A phenylalanine on a loop of Lachnospira flavodoxin marks the site studied here, together with a nearby methionine, a pair of tyrosines and several charged residues. The binder is a helical, 93-residue minibinder that meets this surface with its first two helices.

Target sequence: MKIAVRYFSRSKNGNTRKLAKAMSEALGVEALDISHPVDKDTDILFLGNSVYYEDADPNVKSFIDNLELEKGTIYNFSSSAIRKSTHSQIKKCIEERKRKGETGLKLSDKEFFCKGEFGLMHKDRPNSCDLMNIKDFAKNVVAAYN

Starting binder: MSEEGKELFEALLKAALQFIEDEVDELFEEAKTEEEKEEAKKRSEKVYRFLLLVIAEAFEENPELYSEEDQKELIKIAKEELREKLNEKLKEQ

The predicted pose of the binder on its target:
């Protein structure tokens, strides 16, 4: 079984990077930004992004447009100052790619989301409990895959 | 409006103003062509709208701090301040 962790984070945004690091520690796989290609035979891809506007960042869209998975499934994770995950943004990217041609990409309904710190809102989030929860999420996804 | 409500709003607005400044600089640092610069402008407008949603979320999470009248007054202030900052940053580009 091959697992990949990929994330997109702007230079000052540490929230998604914190979540990706926790996954890396729990699964024993390196967490890399989306500039790193994903092997086509990857079984599980954890994809992380943060909510900053209505649409996915062009870098995330480009990653999805160029992503090739033979049989693997994508599992979204995200943090945000508002009560909304990036799952719908990733789904939209995949749907837009399908309108341009067939793709075998599979996005799971299972995702991880937590609120993240912004100004004084949600101070210290992701916190140690959030990090424990995403580790459990990652382990559960892997355990259920088999 | 309570002192707690004022402090929270001021801190959030300050964070939002700093976020626009940093995000616009980063978006235009990556933009090389005129087409990419036009896209950076569009994304900057989306950042502005997102920050207004963040401020609205703070009102919803803290209803005891903000009356409906407070919310209307404060969102008007946020729109004016964030718009001014965004316009200032776009002119620098």
């Amino acid at each position: 079984m091959k697992i990949a962790v990929r994330y997109f984070s702007r230079s000052k945004n540490g929230n998604t990077r914190k979540l990706a690091k926790a996954m890396s520690e729990a699964l024993g796989v390196e967490a890399l930004d989306i500039s790193h290609p994903v092997d086509k035979d990857t079984d599980i891809l954890f994809l992380g992004n943060s909510v900053y506007y209505e649409d996915a960042d062009p870098n995330v869209k480009s990653f999805i447009d160029n992503l090739e998975l033979e049989k693997g499934t994508i599992y979204n994770f995200s943090s945000s100052a508002i009560r909304k995950s990036t799952h719908s943004q990733i789904k939209k990217c995949i749907e837009e790619r399908k309108r341009k041609g067939e793709t075998g990409l599979k996005l799971s309904d299972k995702e991880f989301f937590c609120k993240g710190e912004f100004g004084l809102m949600h101070k210290d989030r992701p916190n140690s409990c959030d990090l424990m929860n995403i580790k459990d999420f990652a382990k559960n996804v892997v355990a259920a895959y088999n | 409006m309570s002192e707690e409500g004022k402090e929270l709003f001021e801190a959030l607005l300050k964070a939002a103003l700093q976020f626009i400044e940093d995000e616009v600089d980063e978006l235009f640092e990556e933009a090389k062509t005129e087409e990419e610069k036009e896209e950076a402008k569009k994304r900057s407008e989306k950042v502005y709208r997102f920050l207004l949603l963040v401020i609205a979320e703070a009102f919803e999470e803290n209803p005891e701090l903000y009356s409906e009248e407070d919310q209307k007054e404060l969102i008007k202030i946020a729109k004016e301040e964030l718009r001014e900052k965004l316009n200032e940053k776009l002119k620098e580009q």

Every structure and outcome below is a computed prediction, unverified by experiment. Each variant edits the incumbent, the best binder so far, and is compared with it.

## Variant 1: F50I

Does F50I make the binder less effective? Yes, it is predicted to bind less well. In helix 2, the binder's F50 rests against the target's V51, Y52 and I82. With isoleucine there, the binder cannot be placed reliably, perhaps because a smaller, branched side chain cannot span that patch as the ring does. F50 stays.

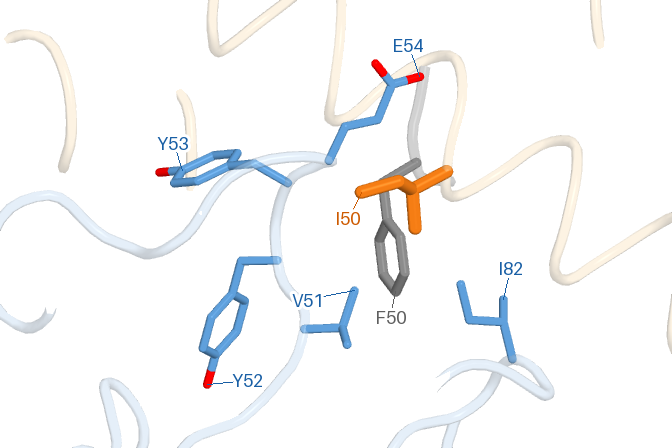
F50I, with the old side chain in gray, the new one in orange, and target residues V51, Y52, Y53 and I82 in blue. In every panel, a dashed line is a polar contact in that particular model; some don't hold up in repeat predictions, and the text doesn't count them.

## Variant 2: L12Y+K46R

Is binding increased, decreased or unchanged by L12Y+K46R? Decreased, in the prediction. The binder's L12 touches the target's F118 and M121, while its K46 lies along the target's Y53 and forms a salt bridge with D55. No dependable complex emerges to show which edit does the harm, and both are dropped.

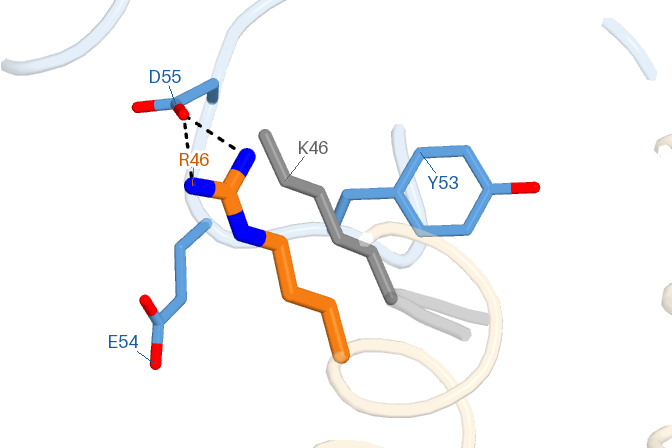
K46R beside the target's Y53, E54 and D55.

## Variant 3: F19L+E23K+R43H

How does F19L+E23K+R43H look for binding? Poor: modelled binding deteriorates, and the incumbent stands. The binder's F19 contacts the target's Y52 and F118, and its E23 and R43 form salt bridges with the target's R10 and D57, respectively. The variant's placement is uncertain. Lysine might repel the target's R10, but the lost ring or arginine could also matter.

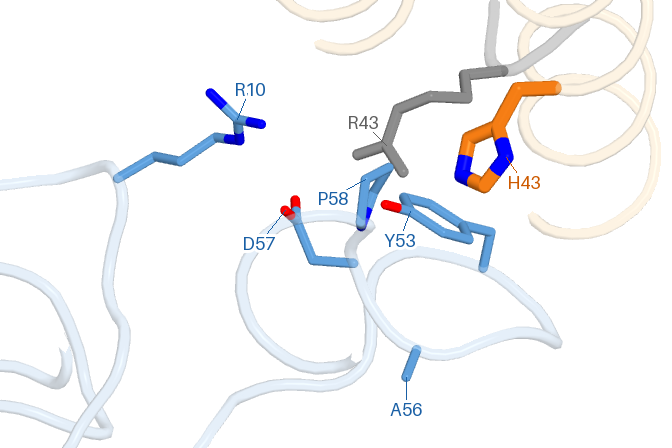
R43H with the target's R10, Y53, D57 and P58.

## Variant 4: E23K+E57D

In what direction, if any, would E23K+E57D move binding? Sharply downward, by prediction, so neither edit is kept. The charge facing the target's R10 is again reversed. Meanwhile the binder's E57, which touches the target's I82 and M121 and pairs with K115, is shortened. Both salt bridges may suffer, though there is no trustworthy structure to confirm it.

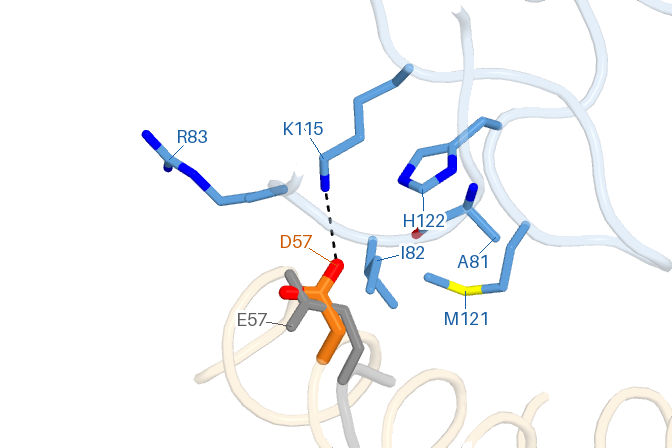
E57D among the target's I82, R83, K115 and M121.

## Variant 5: L12V

Is L12V favourable or unfavourable for binding? Favourable, as computed, and it gives a new incumbent. Valine in helix 1 touches the target's F118 and M121 just as leucine does, and the binder's E26 gains contact with the target's R10. A smaller nonpolar side chain may let the helix settle more comfortably against the loop.

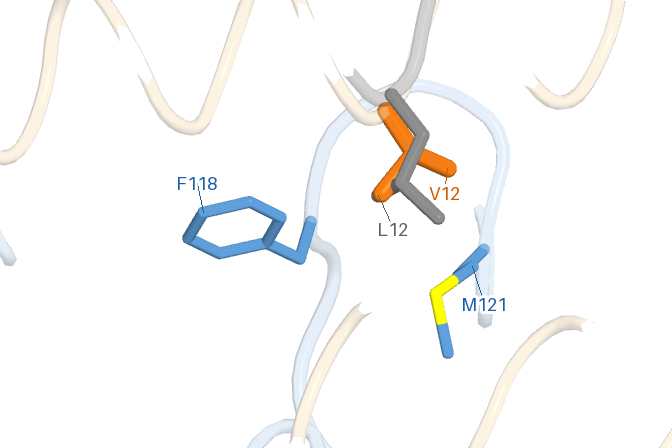
L12V beside the target's F118 and M121.

## Variant 6: D22H+R43I

Does D22H+R43I weaken the binder? No; it is expected to be about equally effective, and the incumbent stays. Binder position 22 trades contact with the target's K12 for a hydrogen bond to the backbone of R10. At binder position 43, isoleucine still touches the target's P58 but loses Y53 and a hydrogen bond to the A56 backbone. Gains and losses may cancel.

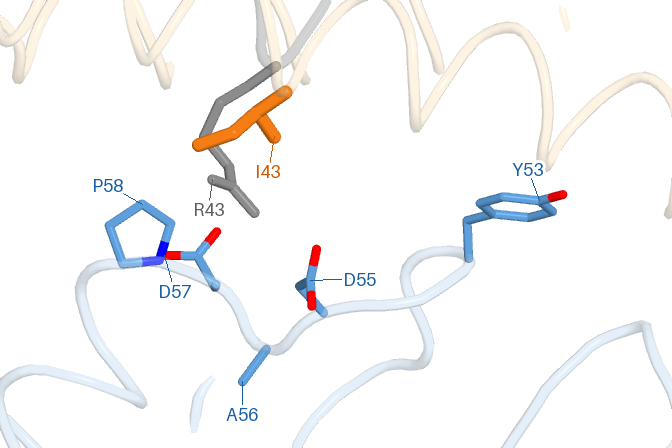
R43I with the target's Y53, A56 and P58.

## Variant 7: A56K+A58M

Would you class binding after A56K+A58M as increased, decreased or unchanged? Increased, according to the prediction, and both helix 2 edits carry forward. Binder position 56 has no lasting target contact before or after, while position 58 touches the target's M121 in both forms. Methionine's longer nonpolar chain plausibly fits more closely there, although neither edit is tested alone.

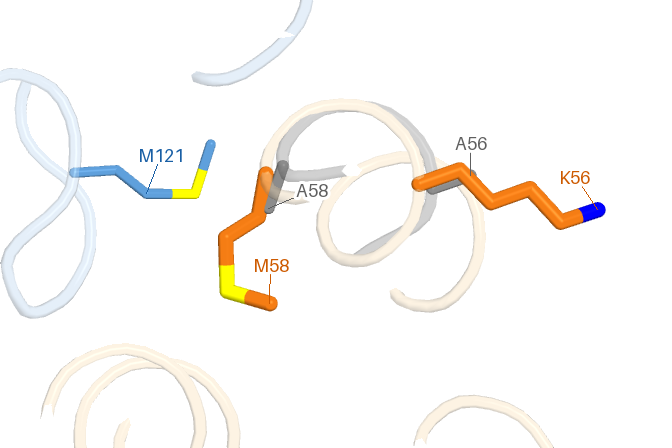
A58M and A56K with the target's M121.

## Variant 8: A15K+E23H

What is the outlook for A15K+E23H? Unremarkable, with predicted binding about unchanged, so the pair is set aside. The binder's K15 reaches the target's G119 as well as F118. Its H23 touches the target's R10 and Y52 but lacks glutamate's salt bridge to R10 and hydrogen bond to Y53. Elsewhere, binder K46 gains contact with target Y53, and binder E26 loses its hydrogen bond to target S11. These exchanges may balance.

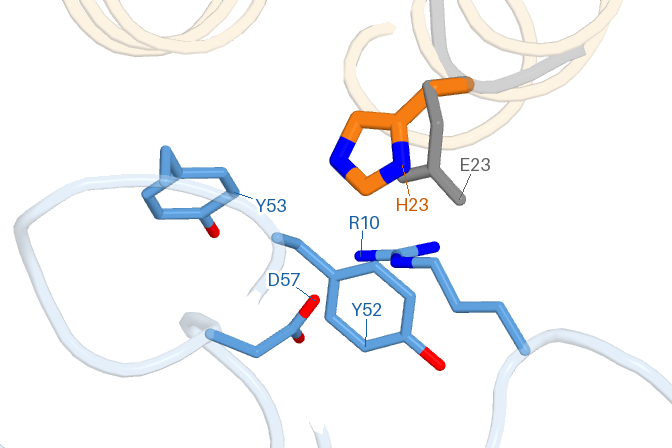
E23H among the target's R10, Y52, Y53 and D57.

## Variant 9: Q18E+E26Q+V47Q

Which way, if any, does Q18E+E26Q+V47Q shift binding? Neither way; computed binding roughly stays put, as does the incumbent. Binder position 18 makes no steady contact. The binder's Q26 touches the target's R10 and hydrogen-bonds to its backbone, replacing a salt bridge to R10 and a hydrogen bond to S11. Its Q47 leaves the target's Y53 and only grazes Y52, while binder F50 picks up the Y53 contact.

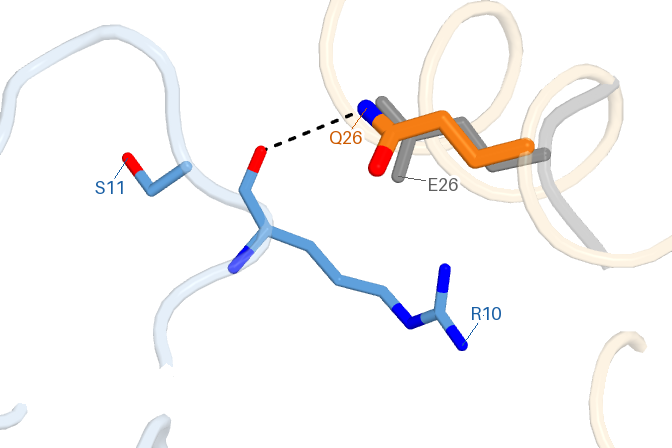
E26Q beside the target's R10 and S11.

## Variant 10: E61K

Does E61K favour or disfavour binding? It is predicted to be strongly unfavourable and is discarded. In helix 2, the binder's E61 forms a salt bridge with the target's K115 and both touches and hydrogen-bonds to H122. Lysine leaves no reliable bound arrangement, probably because it sets a positive charge against another lysine.

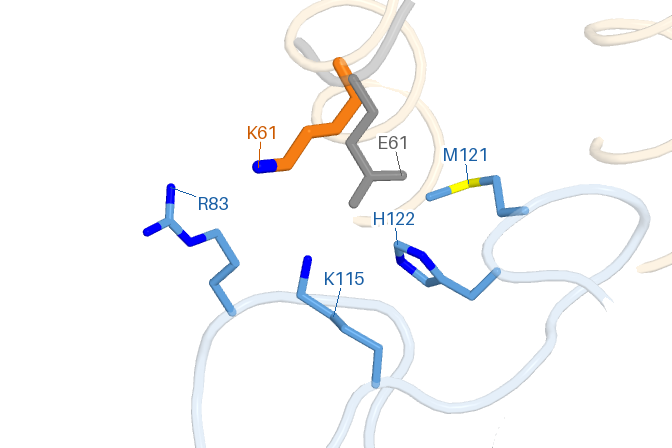
E61K with the target's R83, K115, M121 and H122.

## Variant 11: F19Q+L51Y

Does F19Q+L51Y render the binder less effective? No, more effective as modelled, and this becomes the incumbent. Both positions still touch the target's F118, though position 19 lets go of Y52. The binder's L27, R43 and L53 gain contacts with the target's R10, Y52 and Y53, respectively, while its E23 and E26 lose polar links. Moving an aromatic ring from helix 1 to helix 2 may reseat the binder, but the edits' separate roles are unknown.

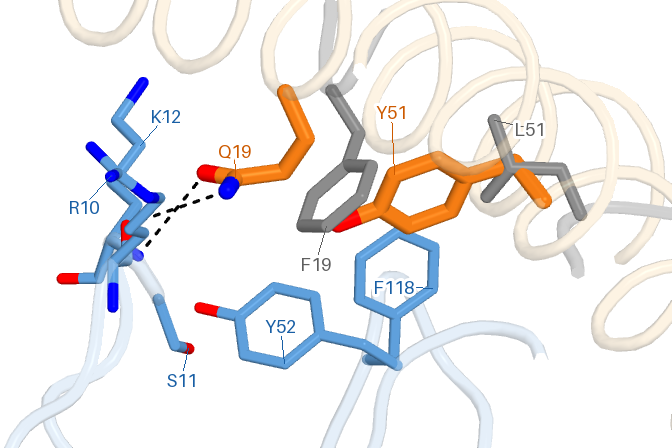
F19Q and L51Y with the target's R10, Y52 and F118.

## Variant 12: E57D+E61F

Does E57D+E61F increase binding, decrease it or leave it alone? Predicted binding decreases, so both glutamates stay. The binder's D57 keeps the incumbent's salt bridge to the target's R83 but loses touch with M121. Its F61 lies against the target's R83, K115 and H122 without glutamate's salt bridge or hydrogen bond. Bulk may be a poor substitute for those polar links, though the shorter acid could share the blame.

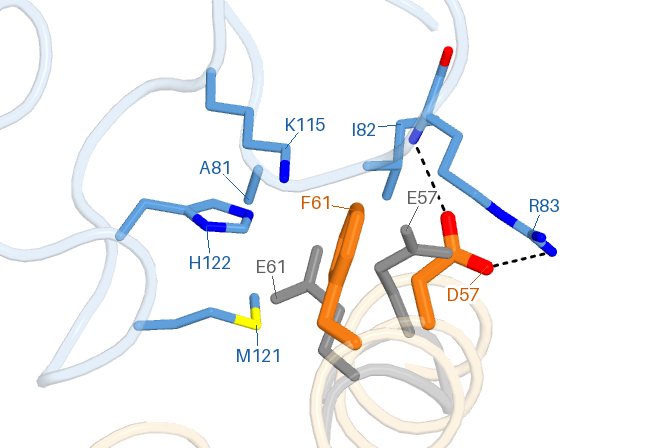
E61F and E57D among the target's I82, R83, K115, M121 and H122.

## Variant 13: A15K+E26Q+V47Q

How does binding look with A15K+E26Q+V47Q? Promising: it is predicted to improve, and all three edits join the incumbent. The binder's K15 adds the target's G119 to its F118 contact. Its Q26 exchanges a salt bridge with the target's R10 for packing and hydrogen bonds to that residue's backbone and side chain. Its Q47 meets the target's Y52, whereas the outgoing valine has no steady partner.

Each edit also appears in a neutral variant, 8 or 9. Their value therefore seems to depend on context, either the accompanying edits or the presence of F19Q+L51Y.

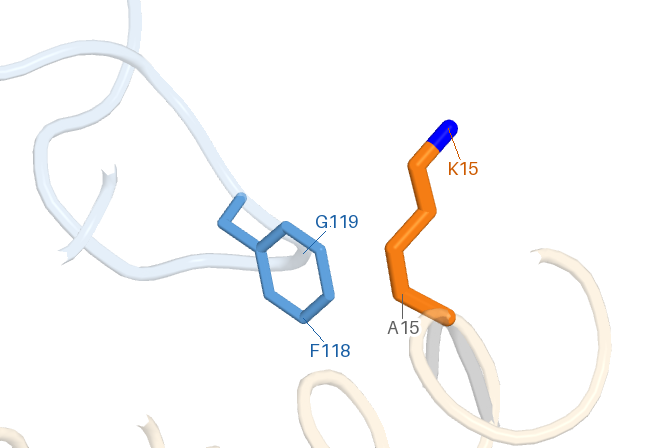
A15K beside the target's F118 and G119.

## Variant 14: E30Q+R49L+L53Y

Where does E30Q+R49L+L53Y take binding? Downward, in the computation, leaving the incumbent in place. Binder positions 49 and 53 touch the target's Y53 before and after. The binder's Q30 retains a hydrogen bond to the target's N59 but loses the salt bridge to R10. That missing charge is a plausible cause, though it is not isolated.

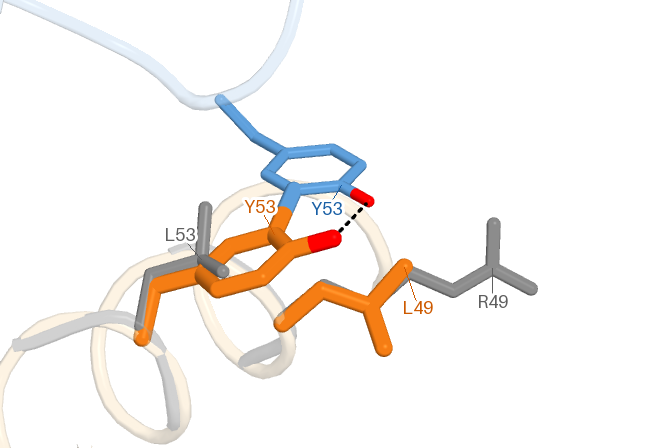
L53Y and R49L with the target's Y53.

## Variant 15: E23H+E39I

Is E23H+E39I a favourable or an unfavourable change? Unfavourable for predicted binding, and it is not adopted. Binder position 39 has no regular target partner either way. Histidine at 23 presses on the target's R10 and Y52, which glutamate only brushes. However, the binder's Q26 loses its bond to the R10 backbone, and its L27 and R43 lose contact with R10 and Y52, respectively. Histidine may be displacing useful neighbours.

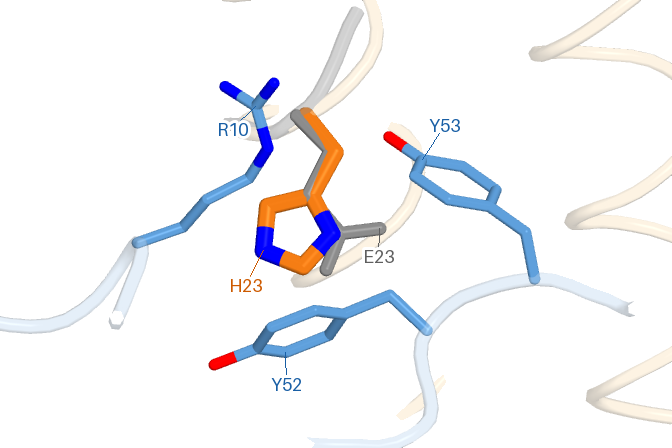
E23H beside the target's R10, Y52 and Y53.

## Variant 16: E68K

Is the binder less effective with E68K? No; it is predicted to bind about as well, and E68 is retained. This helix 3 position makes no sustained contact with the target as either residue, which probably explains why it tolerates a charge reversal.

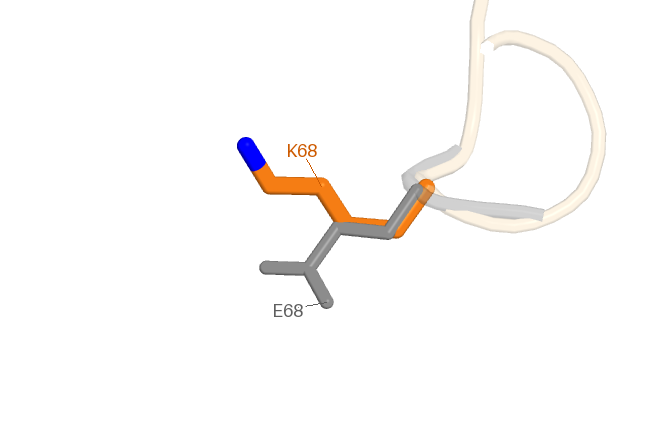
E68K, with no target residue close enough to be drawn.

## Variant 17: V12M

Is binding raised, lowered or unchanged by V12M? Greatly lowered, in the prediction, so valine stays. Methionine keeps the target's F118 and M121 and adds G119. Yet the binder's A16 and V54 lose F118 and M121, respectively, and its Q26 loses the bond to the target's R10 backbone. Despite new contacts from binder E57 and E61, the longer side chain may wedge the surfaces out of their fit.

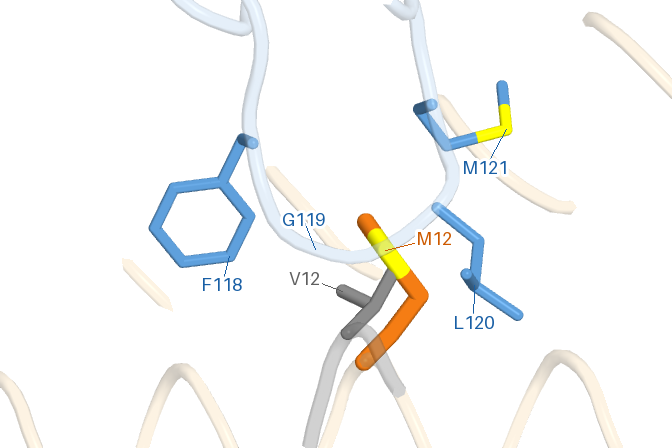
V12M with the target's F118, G119, L120 and M121.

## Variant 18: E7M+V12T+E30D

What are the prospects for E7M+V12T+E30D? Poor; binding is expected to deteriorate, and the edits are dropped. Binder position 7 only skims the target's L120 in either form. The more polar T12 keeps the target's F118 but loses M121. The shorter D30 scarcely reaches the target's R10 and N59, giving up the salt bridge and hydrogen bond. The losses at either position could explain the decline.

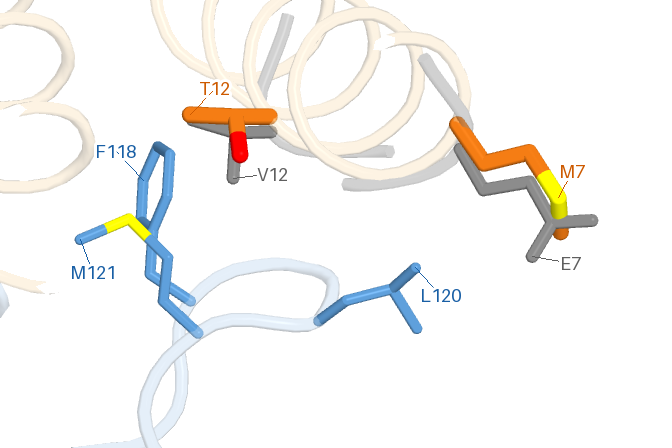
V12T and E7M with the target's F118, L120 and M121.

## The resulting design

The overall best is variant 13, which carries L12V+A15K+F19Q+E26Q+V47Q+L51Y+A56K+A58M and is predicted to bind far better than the starting binder, with a confidently modelled interface.

Final sequence: MSEEGKELFEAVLKKALQQIEDEVDQLFEEAKTEEEKEEAKKRSEKQYRFYLLVIKEMFEENPELYSEEDQKELIKIAKEELREKLNEKLKEQ

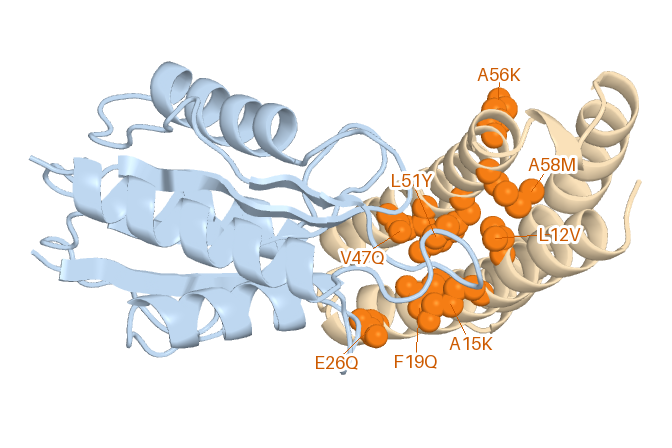
The whole final complex, with the target in pale blue, the binder in pale orange, and side chains that differ from the start as orange spheres.

## What this target wants

The predictions favour close, largely nonpolar packing around the target's F118, L120 and M121. Binder position 12 does best with compact valine: leucine is worse and methionine far worse. The binder's K15, Q19, Y51 and M58 also line this loop, though their support comes only from combined edits.

At the target's Y52 and Y53, the predictions favour aromatic F50 on the binder over isoleucine, with its R43, K46 and Q47 alongside.

Near the target's R83, K115 and H122, they favour glutamates at binder positions 57 and 61, with the clearest evidence at 61. At the target's R10, the preferred design pairs a hydrogen-bonding Q26 with a charged E30.

The predictions argue against a long side chain at binder position 12 and a positive charge at 61. More tentatively, they discourage lysine at 23, shortening the acid at 30 or 57, and adding a contact at the expense of its neighbours.